The target is the bacterial transcriptional regulatory protein SrrA.

Target sequence (residues cited without a prefix): MAPATERPTILVVDDSEQTRVMLTGYLEAQNFRVLTAVNGREGLELAQQHRPQLIVMDLVMPEKDGHEALDALAASPDTQEIPVIIISGKGSRLDQVLSYDKGAYFYLEKPFDLKLIVQRARELIPTEEV

Starting antibody Fv (heavy chain H: and light chain L:, each numbered sequentially): VH: QVQLVQSGAEVKKPGASVKVSCKASGYTFTGYAMHWVRQAPGQGLEWMGYIVPYNGVTKYNEKFKGKATMTSDTSASTAYMELSSLRSDDTAVYYCARIKSPRRKYLAYWGQGTTVTVSS VL: DIVMTQSPSTLSASVGDRVTITCKASQSISNKLAWYQQKPGKAPKLLISDASTLQSGVPSRFSGSGSGTEFTLTISSLQPDDFATYFCQQYLGYPFTFGQGTKLEIK

Predicted starting complex, target first:
């Protein structure tokens, strides 16, 4: 039985349609499969269902903010190992420290460099199949 | 293989400062916080804080605020800790250490330690 | 701060003995506890994470148990290489804190 080959999956969680569309377009062009969620609750559901290799998540969202989502991801064995990049329009040093304390791999302030997200994804998710 | 290699032992007089280095290899330096831990002679271990090399975010144990300053140089894959206004009770071995991952926060990788001796 | 209290401070034992070291946390830390071994002049070495997960390359005579506030490290049959100081550490919350250490000495 030959091993299955599949593009690594990135889950984008952001309540801004413009951000979701921009990230999806760029990341798909870089050969990632992209799922999107509009809030932290939907993001958690998709993370559990699909076990993505990376989550890119906005800090400020309705229903469950990014810090609440980080806590929830850490509480489940199914999702606790999934790397999370926080993106935010907030610039607060406290928000950055709290994000790292809650297990975020990176914190990027909006506007952010899309090349940097891809660079970090490739460091965190080996893209080559055997 | 993750390796953390620290600078050599230092002997200092009270009131001086010292800067300990920790050169990292075998992983993406900007991807992980670097932690610092101190051990006074014959004593236990004390967590001092961390620095995130990507953007310079730091968190200090309150006990060491004003005493320790953590910085990093991403081009050299090196973290630094500076101790200021040294006193004899700053005599200790200082370790750099890295957590396993942002979600697995136990200290999986350790430098060999740097002995700082403060004497008149 | 979460205070970690180890007992005993010093333990005298012979090769072949079963030994147990206890670590108590001042509040629940779930399973967020690590055990380290330290020999003189050396950095601490991680033995056990998440209270009971044995690290790669650590002999199977080492085991850990507990959750919440009480934890144990057990060495089932003491070997000469095991005479060292042992530390527990909590990593549930900042600041990370360590037990005072248990020095395991040859009897």
């Amino acid at each position: 039985m030959a091993p299955a080959t599949e593009r690594p999956t990135i889950l984008v969680v952001d309540d801004s349609e413009q951000t979701r569309v921009m990230l999806t377009g760029y990341l798909e062009a870089q050969n990632f499969r992209v799922l999107t969620a509009v809030n932290g609750r939907e993001g958690l559901e998709l993370a559990q269902q699909h076990r993505p290799q990376l989550i890119v998540m906005d800090l400020v969202m309705p229903e469950k903010d990014g810090h609440e989502a980080l806590d929830a991801l850490a509480a489940s064995p199914d999702t606790q190992e999934i790397p999370v990049i926080i993106i935010s329009g907030k610039g607060s040093r406290l928000d950055q420290v709290l994000s790292y304390d809650k297990g975020a791999y990176f914190y990027l302030e909006k506007p952010f460099d899309l090349k940097l997200i891809v660079q970090r994804a490739r460091e965190l998710i080996p893209t080559e199949e055997v | 293989q993750v390796q953390l290699v620290q600078s050599g032992a230092e002997v200092k007089k009270p009131g001086a400062s010292v800067k300990v280095s920790c050169k990292a290899s075998g992983y993406t330096f900007t991807g992980y916080a670097m932690h610092w831990v101190r051990q006074a002679p014959g004593q236990g271990l004390e967590w001092m804080g961390y620095i995130v090399p990507y953007n310079g975010v730091t968190k200090y144990n309150e006990k060491f605020k004003g005493k320790a300053t953590m910085t990093s140089d991403t081009s050299a894959s090196t973290a630094y800790m500076e101790l200021s206004s040294l006193r004899s009770d700053d005599t200790a071995v200082y370790y750099c250490a890295r957590i396993k991952s942002p979600r697995r926060k136990y200290l999986a990788y350790w430098g060999q330690g740097t002995t700082v001796t403060v004497s008149s | 701060d979460i205070v970690m209290t180890q007992s005993p401070s010093t333990l005298s034992a012979s090769v072949g003995d079963r030994v147990t070291i206890t670590c108590k946390a001042s509040q629940s830390i779930s399973n967020k506890l690590a055990w380290y071994q330290q020999k003189p002049g050396k950095a601490p070495k991680l033995l056990i994470s998440d209270a009971s997960t044995l690290q790669s390359g650590v002999p199977s005579r080492f085991s850990g148990s507990g959750s919440g506030t009480e934890f144990t490290l057990t060495i089932s049959s003491l070997q000469p290489d095991d005479f060292a100081t042992y530390f527990c550490q909590q990593y549930l919350g900042y600041p990370f804190t360590f037990g005072q250490g248990t020095k395991l000495e040859i009897k």

All structures and binding outcomes here are computed predictions, not measurements.

## Variant 1: H:Y50K

Problem: What does H:Y50K, in CDR-H2, do to the starting design?

Solution: Predicted affinity is far lower. H:Tyr50 hydrogen-bonds to Asp101 on a target helix, and with lysine the antibody cannot be placed reliably. A complementary charge apparently cannot replace the rigid ring and its hydroxyl.

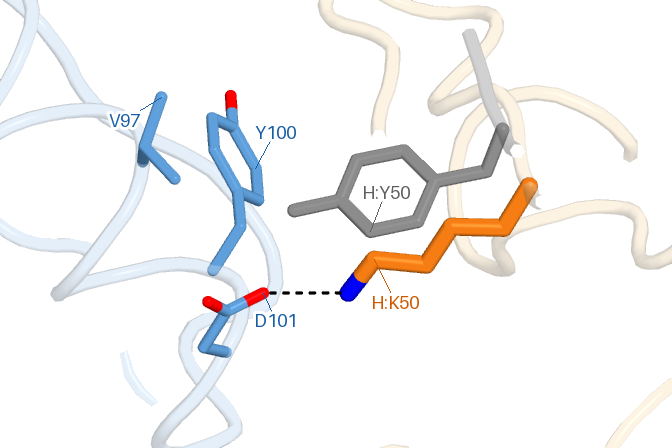
H:Y50K, with the old side chain gray, the new one orange, and target residues Val97, Tyr100 and Asp101 blue. The close-ups each come from a single predicted structure, whose polar contacts are dashed; the discussion ignores those that don't recur across predictions.

## Variant 2: H:P102Y/H:R103T

Problem: How does CDR-H3 respond to H:P102Y/H:R103T?

Solution: Computed binding goes down sharply. Originally H:Pro102 rests against Gly103 and Tyr105 in a target loop, while H:Arg103 touches Gly103 and hydrogen-bonds to the Gln80 backbone. The variant yields no trustworthy complex. Losing proline's rigidity or arginine's reach could be responsible.

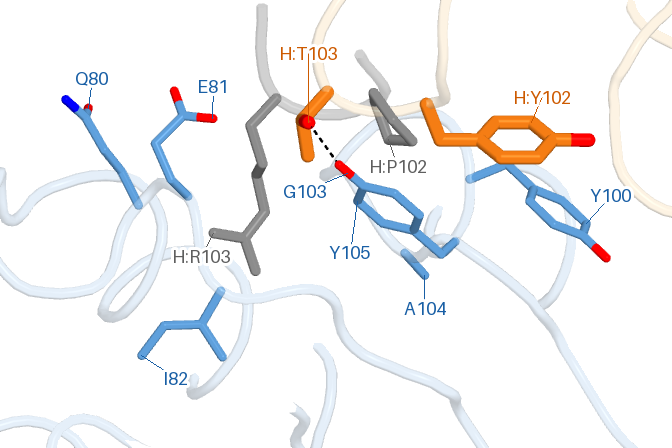
H:P102Y/H:R103T with target residues Gln80, Gly103 and Tyr105.

## Variant 3: H:Y50F/L:Y94H

Problem: What follows from H:Y50F/L:Y94H, which replaces tyrosines in CDR-H2 and CDR-L3?

Solution: The modelled interface deteriorates badly. H:Phe50 lies against Tyr100 but lacks the hydroxyl that bonded to Asp101. L:His94 hydrogen-bonds to that aspartate instead, while H:Asn55 loses its bond to Tyr100 and CDR-H3 loses contact with Gly103. The missing H:Tyr50 hydroxyl is a plausible cause, though neither substitution is tested alone.

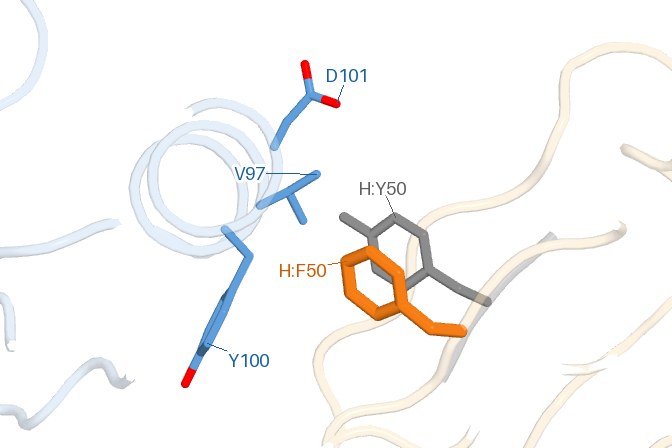
H:Y50F with target residues Val97, Tyr100 and Asp101.

## Variant 4: L:Y94F

Problem: Does L:Y94F, removing only the CDR-L3 tyrosine's hydroxyl, matter?

Solution: Predicted affinity is about the same, so tyrosine stays. Either ring sits against Asp101, suggesting that this hydroxyl is dispensable. An added contact between H:Lys59 and Val97 brings no evident benefit.

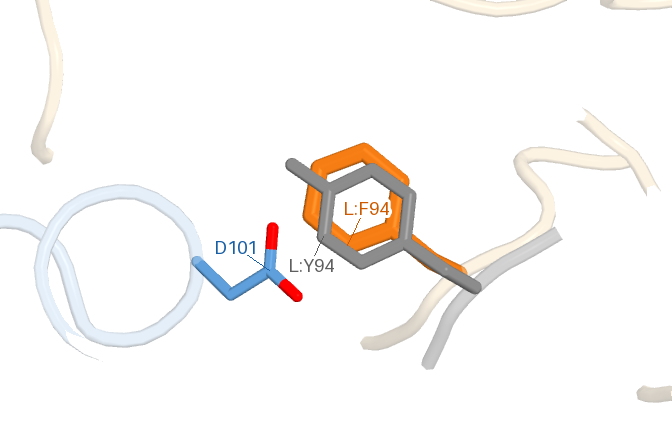
L:Y94F with the target's Asp101.

## Variant 5: H:K100L

Problem: What happens when H:K100L removes a charge from CDR-H3?

Solution: Computed binding holds steady, and the substitution is not kept. Neither side chain makes lasting contact with SrrA, which probably explains the indifference.

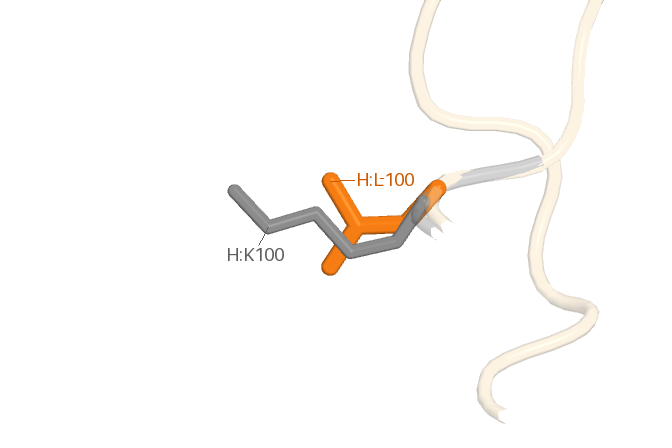
H:K100L, with no target residue near enough to draw.

## Variant 6: H:V52F/H:Y54W

Problem: How do the bulkier side chains of H:V52F/H:Y54W fare in CDR-H2?

Solution: The modelled interface is comparable, and the pair is set aside. H:Phe52 meets Tyr100 as valine did. H:Trp54 keeps tyrosine's contacts with Leu108, Leu116 and Arg120 and adds Phe106. There seems to be room for larger rings, without a net reward.

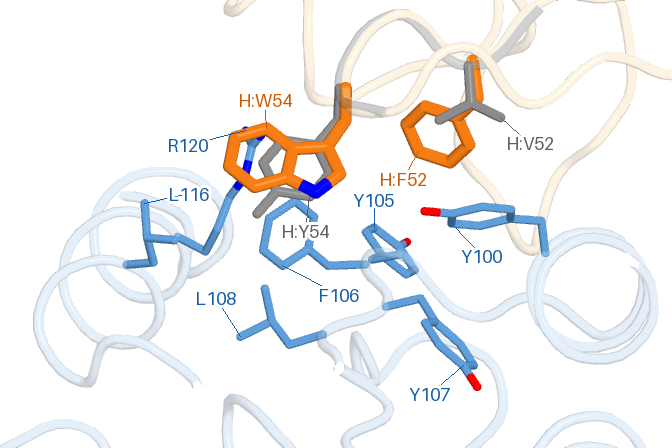
H:V52F/H:Y54W with target residues Tyr100, Phe106, Leu108, Leu116 and Arg120.

## Variant 7: H:V52L

Problem: What does one extra carbon in CDR-H2, through H:V52L, change?

Solution: Predicted affinity is higher, and this becomes the working design. Leucine still touches Tyr100, and H:Ala33 and H:Tyr50 now join it. H:Tyr54 leaves Leu108 and Leu116 and hydrogen-bonds to the Tyr107 backbone, while H:Asn55 loses its bond to Tyr100. The gain may come from a snugger enclosure of the Tyr100 ring.

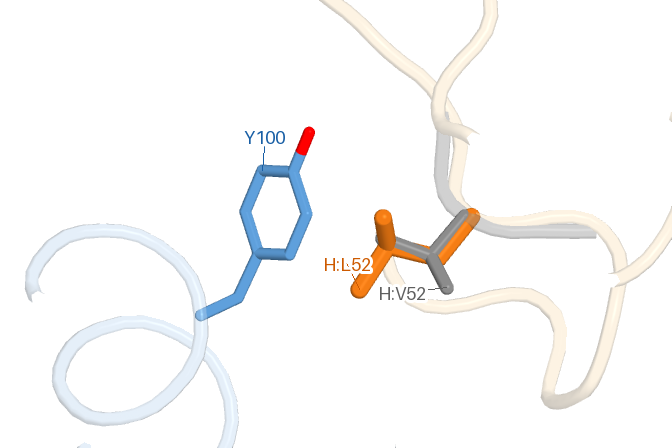
H:V52L with the target's Tyr100.

## Variant 8: H:Y50R

Problem: With H:Leu52 in place, what does nearby H:Y50R do?

Solution: Computed binding falls steeply. Tyrosine both touches Tyr100 and bonds to Asp101, whereas arginine gives no dependable bound arrangement. As with lysine, a flexible positive side chain seems ill suited here, despite the neighboring acid.

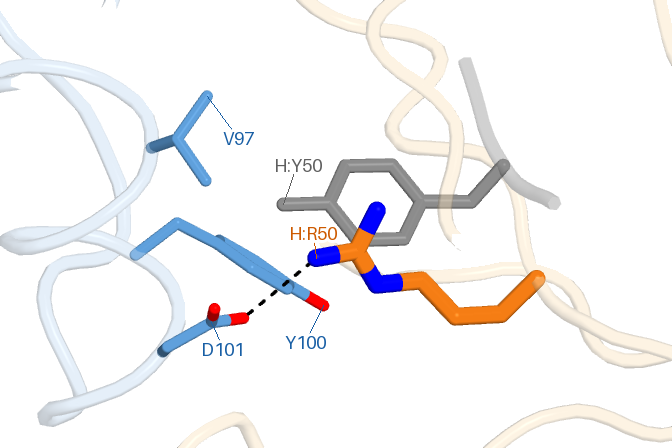
H:Y50R with target residues Val97, Tyr100 and Asp101.

## Variant 9: H:Y54V/H:R103N

Problem: What if H:Y54V/H:R103N shortens side chains in both CDR-H2 and CDR-H3?

Solution: Predicted affinity is much lower. Valine loses tyrosine's contact with Phe106 and its bond to the Tyr107 backbone. Asparagine keeps arginine's bond to the Gln80 backbone but gives up Ile82 and Gly103. Lost reach at either position could contribute.

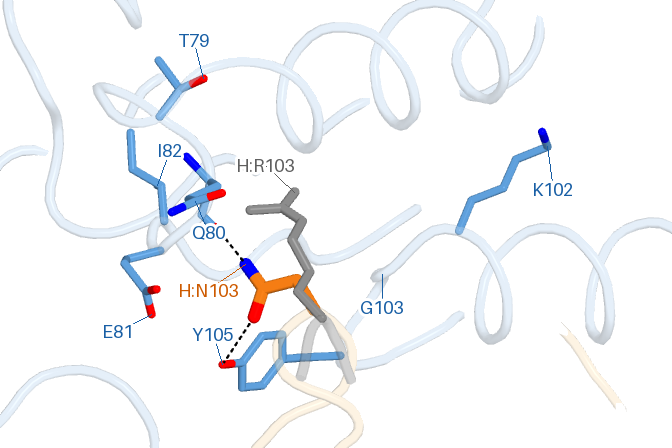
H:R103N with target residues Gln80, Ile82 and Gly103.

## Variant 10: H:Y54F

Problem: How does H:Y54F, keeping this CDR-H2 ring without its hydroxyl, compare?

Solution: The modelled interface deteriorates. Phenylalanine only grazes Tyr107, with neither the backbone hydrogen bond nor the packing against Phe106. In the working design, the hydroxyl appears to anchor the ring beside this target strand.

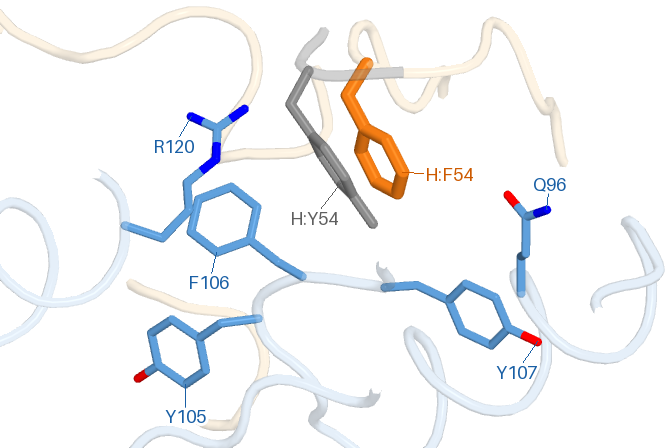
H:Y54F with target residues Phe106, Tyr107 and Arg120.

## Variant 11: L:Y94M

Problem: What comes of L:Y94M, which exchanges a CDR-L3 ring for a flexible chain?

Solution: Computed binding hardly moves, and tyrosine is retained. In the working design L:Tyr94 touches and hydrogen-bonds to Asp101, while methionine merely brushes Tyr100 and Asp101. That bond may be worth little, or a new contact between H:Lys105 and Tyr100 may compensate.

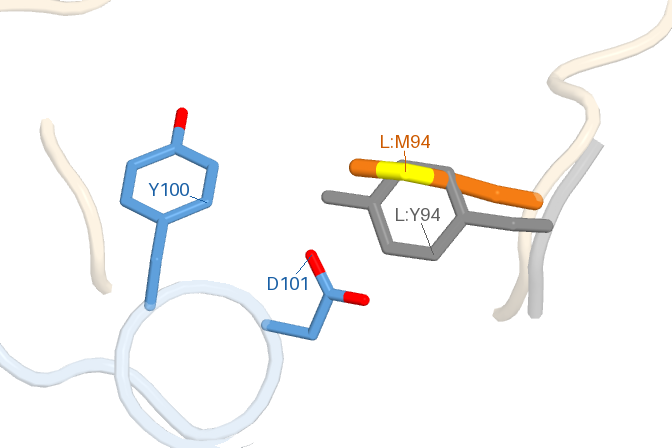
L:Y94M with target residues Tyr100 and Asp101.

## Variant 12: H:K105I

Problem: What is the effect of H:K105I, a hydrophobic substitution in CDR-H3?

Solution: Predicted affinity drops a long way. H:Lys105 lies against Asp101 and hydrogen-bonds to the Tyr100 backbone, and with isoleucine no convincing complex emerges. The shorter, branched side chain has no amine to offer a backbone carbonyl, a likely reason for the loss.

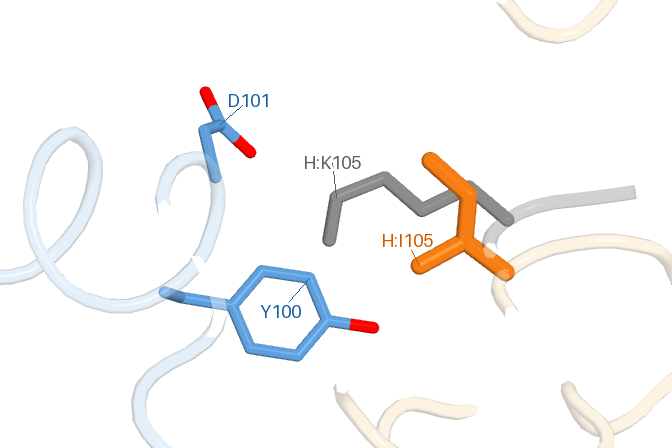
H:K105I with target residues Tyr100 and Asp101.

## Variant 13: H:Y50L

Problem: How does an uncharged, aliphatic replacement, H:Y50L, perform in CDR-H2?

Solution: The modelled interface deteriorates severely. Leucine holds neither Tyr100 nor Asp101, and H:Val57 slips off Gln96. Together with the lysine, arginine and phenylalanine variants, this suggests that the position needs both ring and hydroxyl.

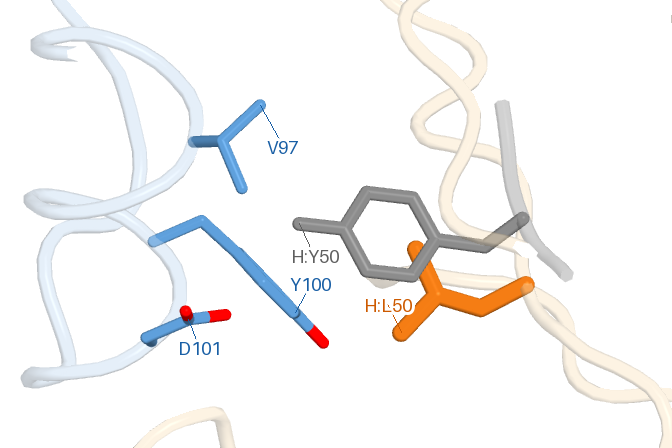
H:Y50L with target residues Val97, Tyr100 and Asp101.

## Variant 14: H:G31V

Problem: What happens when H:G31V adds a side chain to CDR-H1?

Solution: Computed binding goes up, and valine joins the working design. Glycine only skims Tyr105 and Phe106, but valine nestles against Tyr105 and the helix residues Glu123 and Leu124. H:Thr30 also gains a hydrogen bond to Glu123, and H:Tyr54 a contact with Arg120. Valine probably fills a gap and buries nonpolar surface.

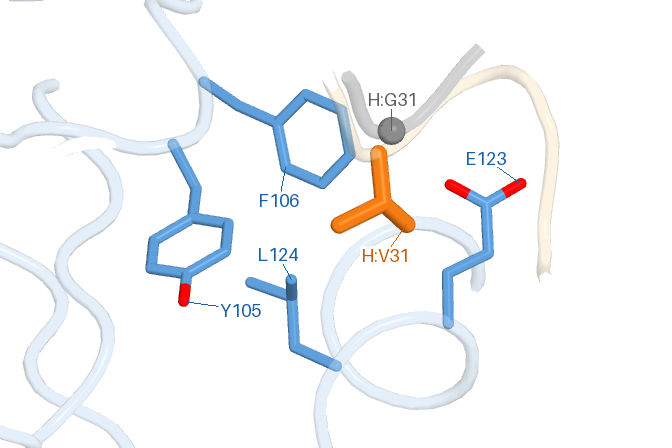
H:G31V with target residues Tyr105, Phe106, Glu123 and Leu124.

## Variant 15: H:R103Y

Problem: Does trading charge for a ring in CDR-H3, with H:R103Y, make a difference?

Solution: Predicted affinity is essentially unchanged, so arginine remains. Tyrosine preserves the packing against Ala74 and Gln80, and a hydrogen bond to Gln80 replaces those to the Gln80 and Ile82 backbones. H:Arg104 also gains contact with Glu81. Size and hydrogen bonding may matter more here than charge.

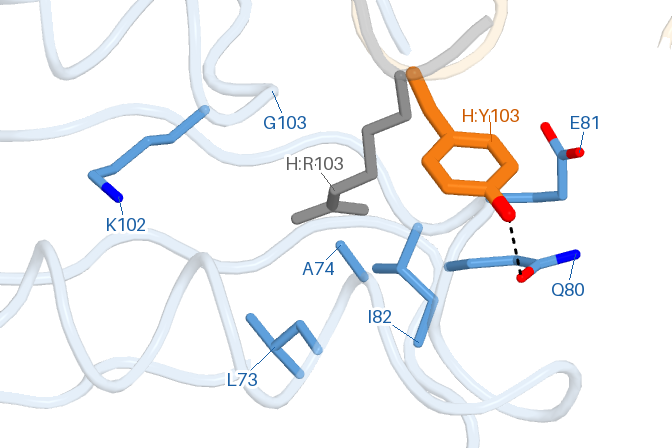
H:R103Y with target residues Ala74, Gln80, Glu81 and Ile82.

## Variant 16: H:T28K

Problem: What does H:T28K, a new positive charge in CDR-H1, bring?

Solution: The modelled interface is much as before, and threonine stays. Both residues touch Glu123, but lysine forms no salt bridge with it, which may be why the charge adds nothing apparent.

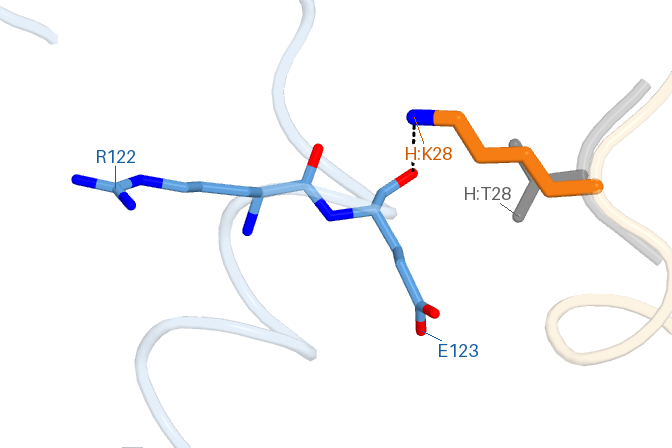
H:T28K with target residues Arg122 and Glu123.

## Variant 17: H:Y32H/H:L107F

Problem: How does H:Y32H/H:L107F, spanning CDR-H1 and CDR-H3, turn out?

Solution: Predicted affinity is higher, and both substitutions are kept. H:His32 makes only glancing contact with Tyr105, as tyrosine did, and neither H:Leu107 nor H:Phe107 steadily touches SrrA. The H:Lys105 hydrogen bond moves from the Tyr100 backbone to that of Asp101, but it also does so in variants 9 and 15, which bring no gain. The contacts do not explain this result, and neither substitution can be credited alone.

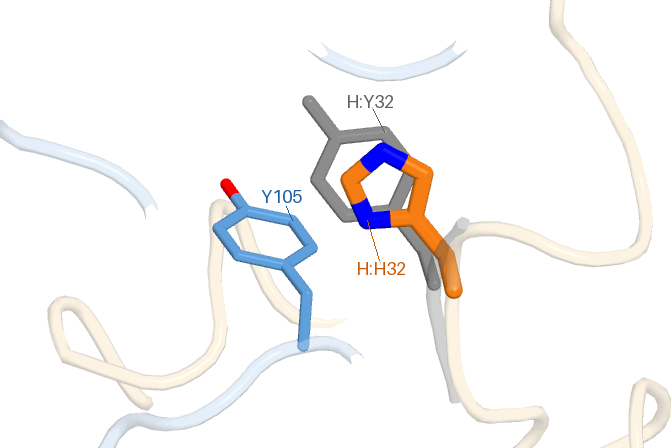
H:Y32H with the target's Tyr105.

## What SrrA wants from a binder

The best design carries H:G31V/H:Y32H/H:V52L/H:L107F, and its predicted affinity is far higher than that of the start.

Its sequence: VH: QVQLVQSGAEVKKPGASVKVSCKASGYTFTVHAMHWVRQAPGQGLEWMGYILPYNGVTKYNEKFKGKATMTSDTSASTAYMELSSLRSDDTAVYYCARIKSPRRKYFAYWGQGTTVTVSS VL: DIVMTQSPSTLSASVGDRVTITCKASQSISNKLAWYQQKPGKAPKLLISDASTLQSGVPSRFSGSGSGTEFTLTISSLQPDDFATYFCQQYLGYPFTFGQGTKLEIK

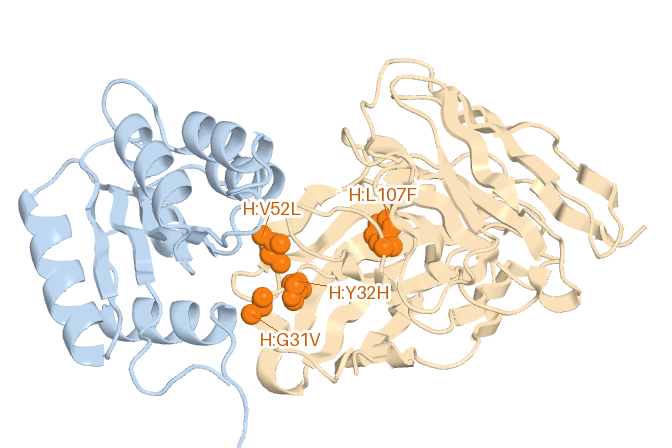
The whole final complex, with SrrA pale blue, the binder pale orange, and side chains that differ from the start as orange spheres.

The predictions favor an interface centered on the target's Tyr100 and Asp101. H:Tyr50 offers a ring to the first and a hydroxyl to the second, H:Leu52 and H:Ala33 add nonpolar packing around Tyr100, and the long H:Lys105 bonds to the backbone there. Nearby, they favor the compact, hydrophobic H:Val31 against Tyr105, Glu123 and Leu124, and H:Tyr54 with its hydroxyl reaching the Tyr107 backbone. H:His32 and H:Phe107 are favored as a pair, for unclear reasons.

Beside Gln80, a large hydrogen-bonding residue suits the model, either H:Arg103 or H:Tyr103. Salt bridges from H:Lys59 to Asp101 and H:Arg104 to Glu81 are present but untested, while H:Thr28, H:Lys100 and L:Tyr94 tolerate the single substitutions tried.

The predictions argue against replacing H:Tyr50, even with a charge that complements Asp101, against exchanging H:Lys105 for a branched hydrophobic residue, and against removing the H:Tyr54 hydroxyl. They also disfavor shortening H:Arg103 together with replacing H:Pro102 or H:Tyr54.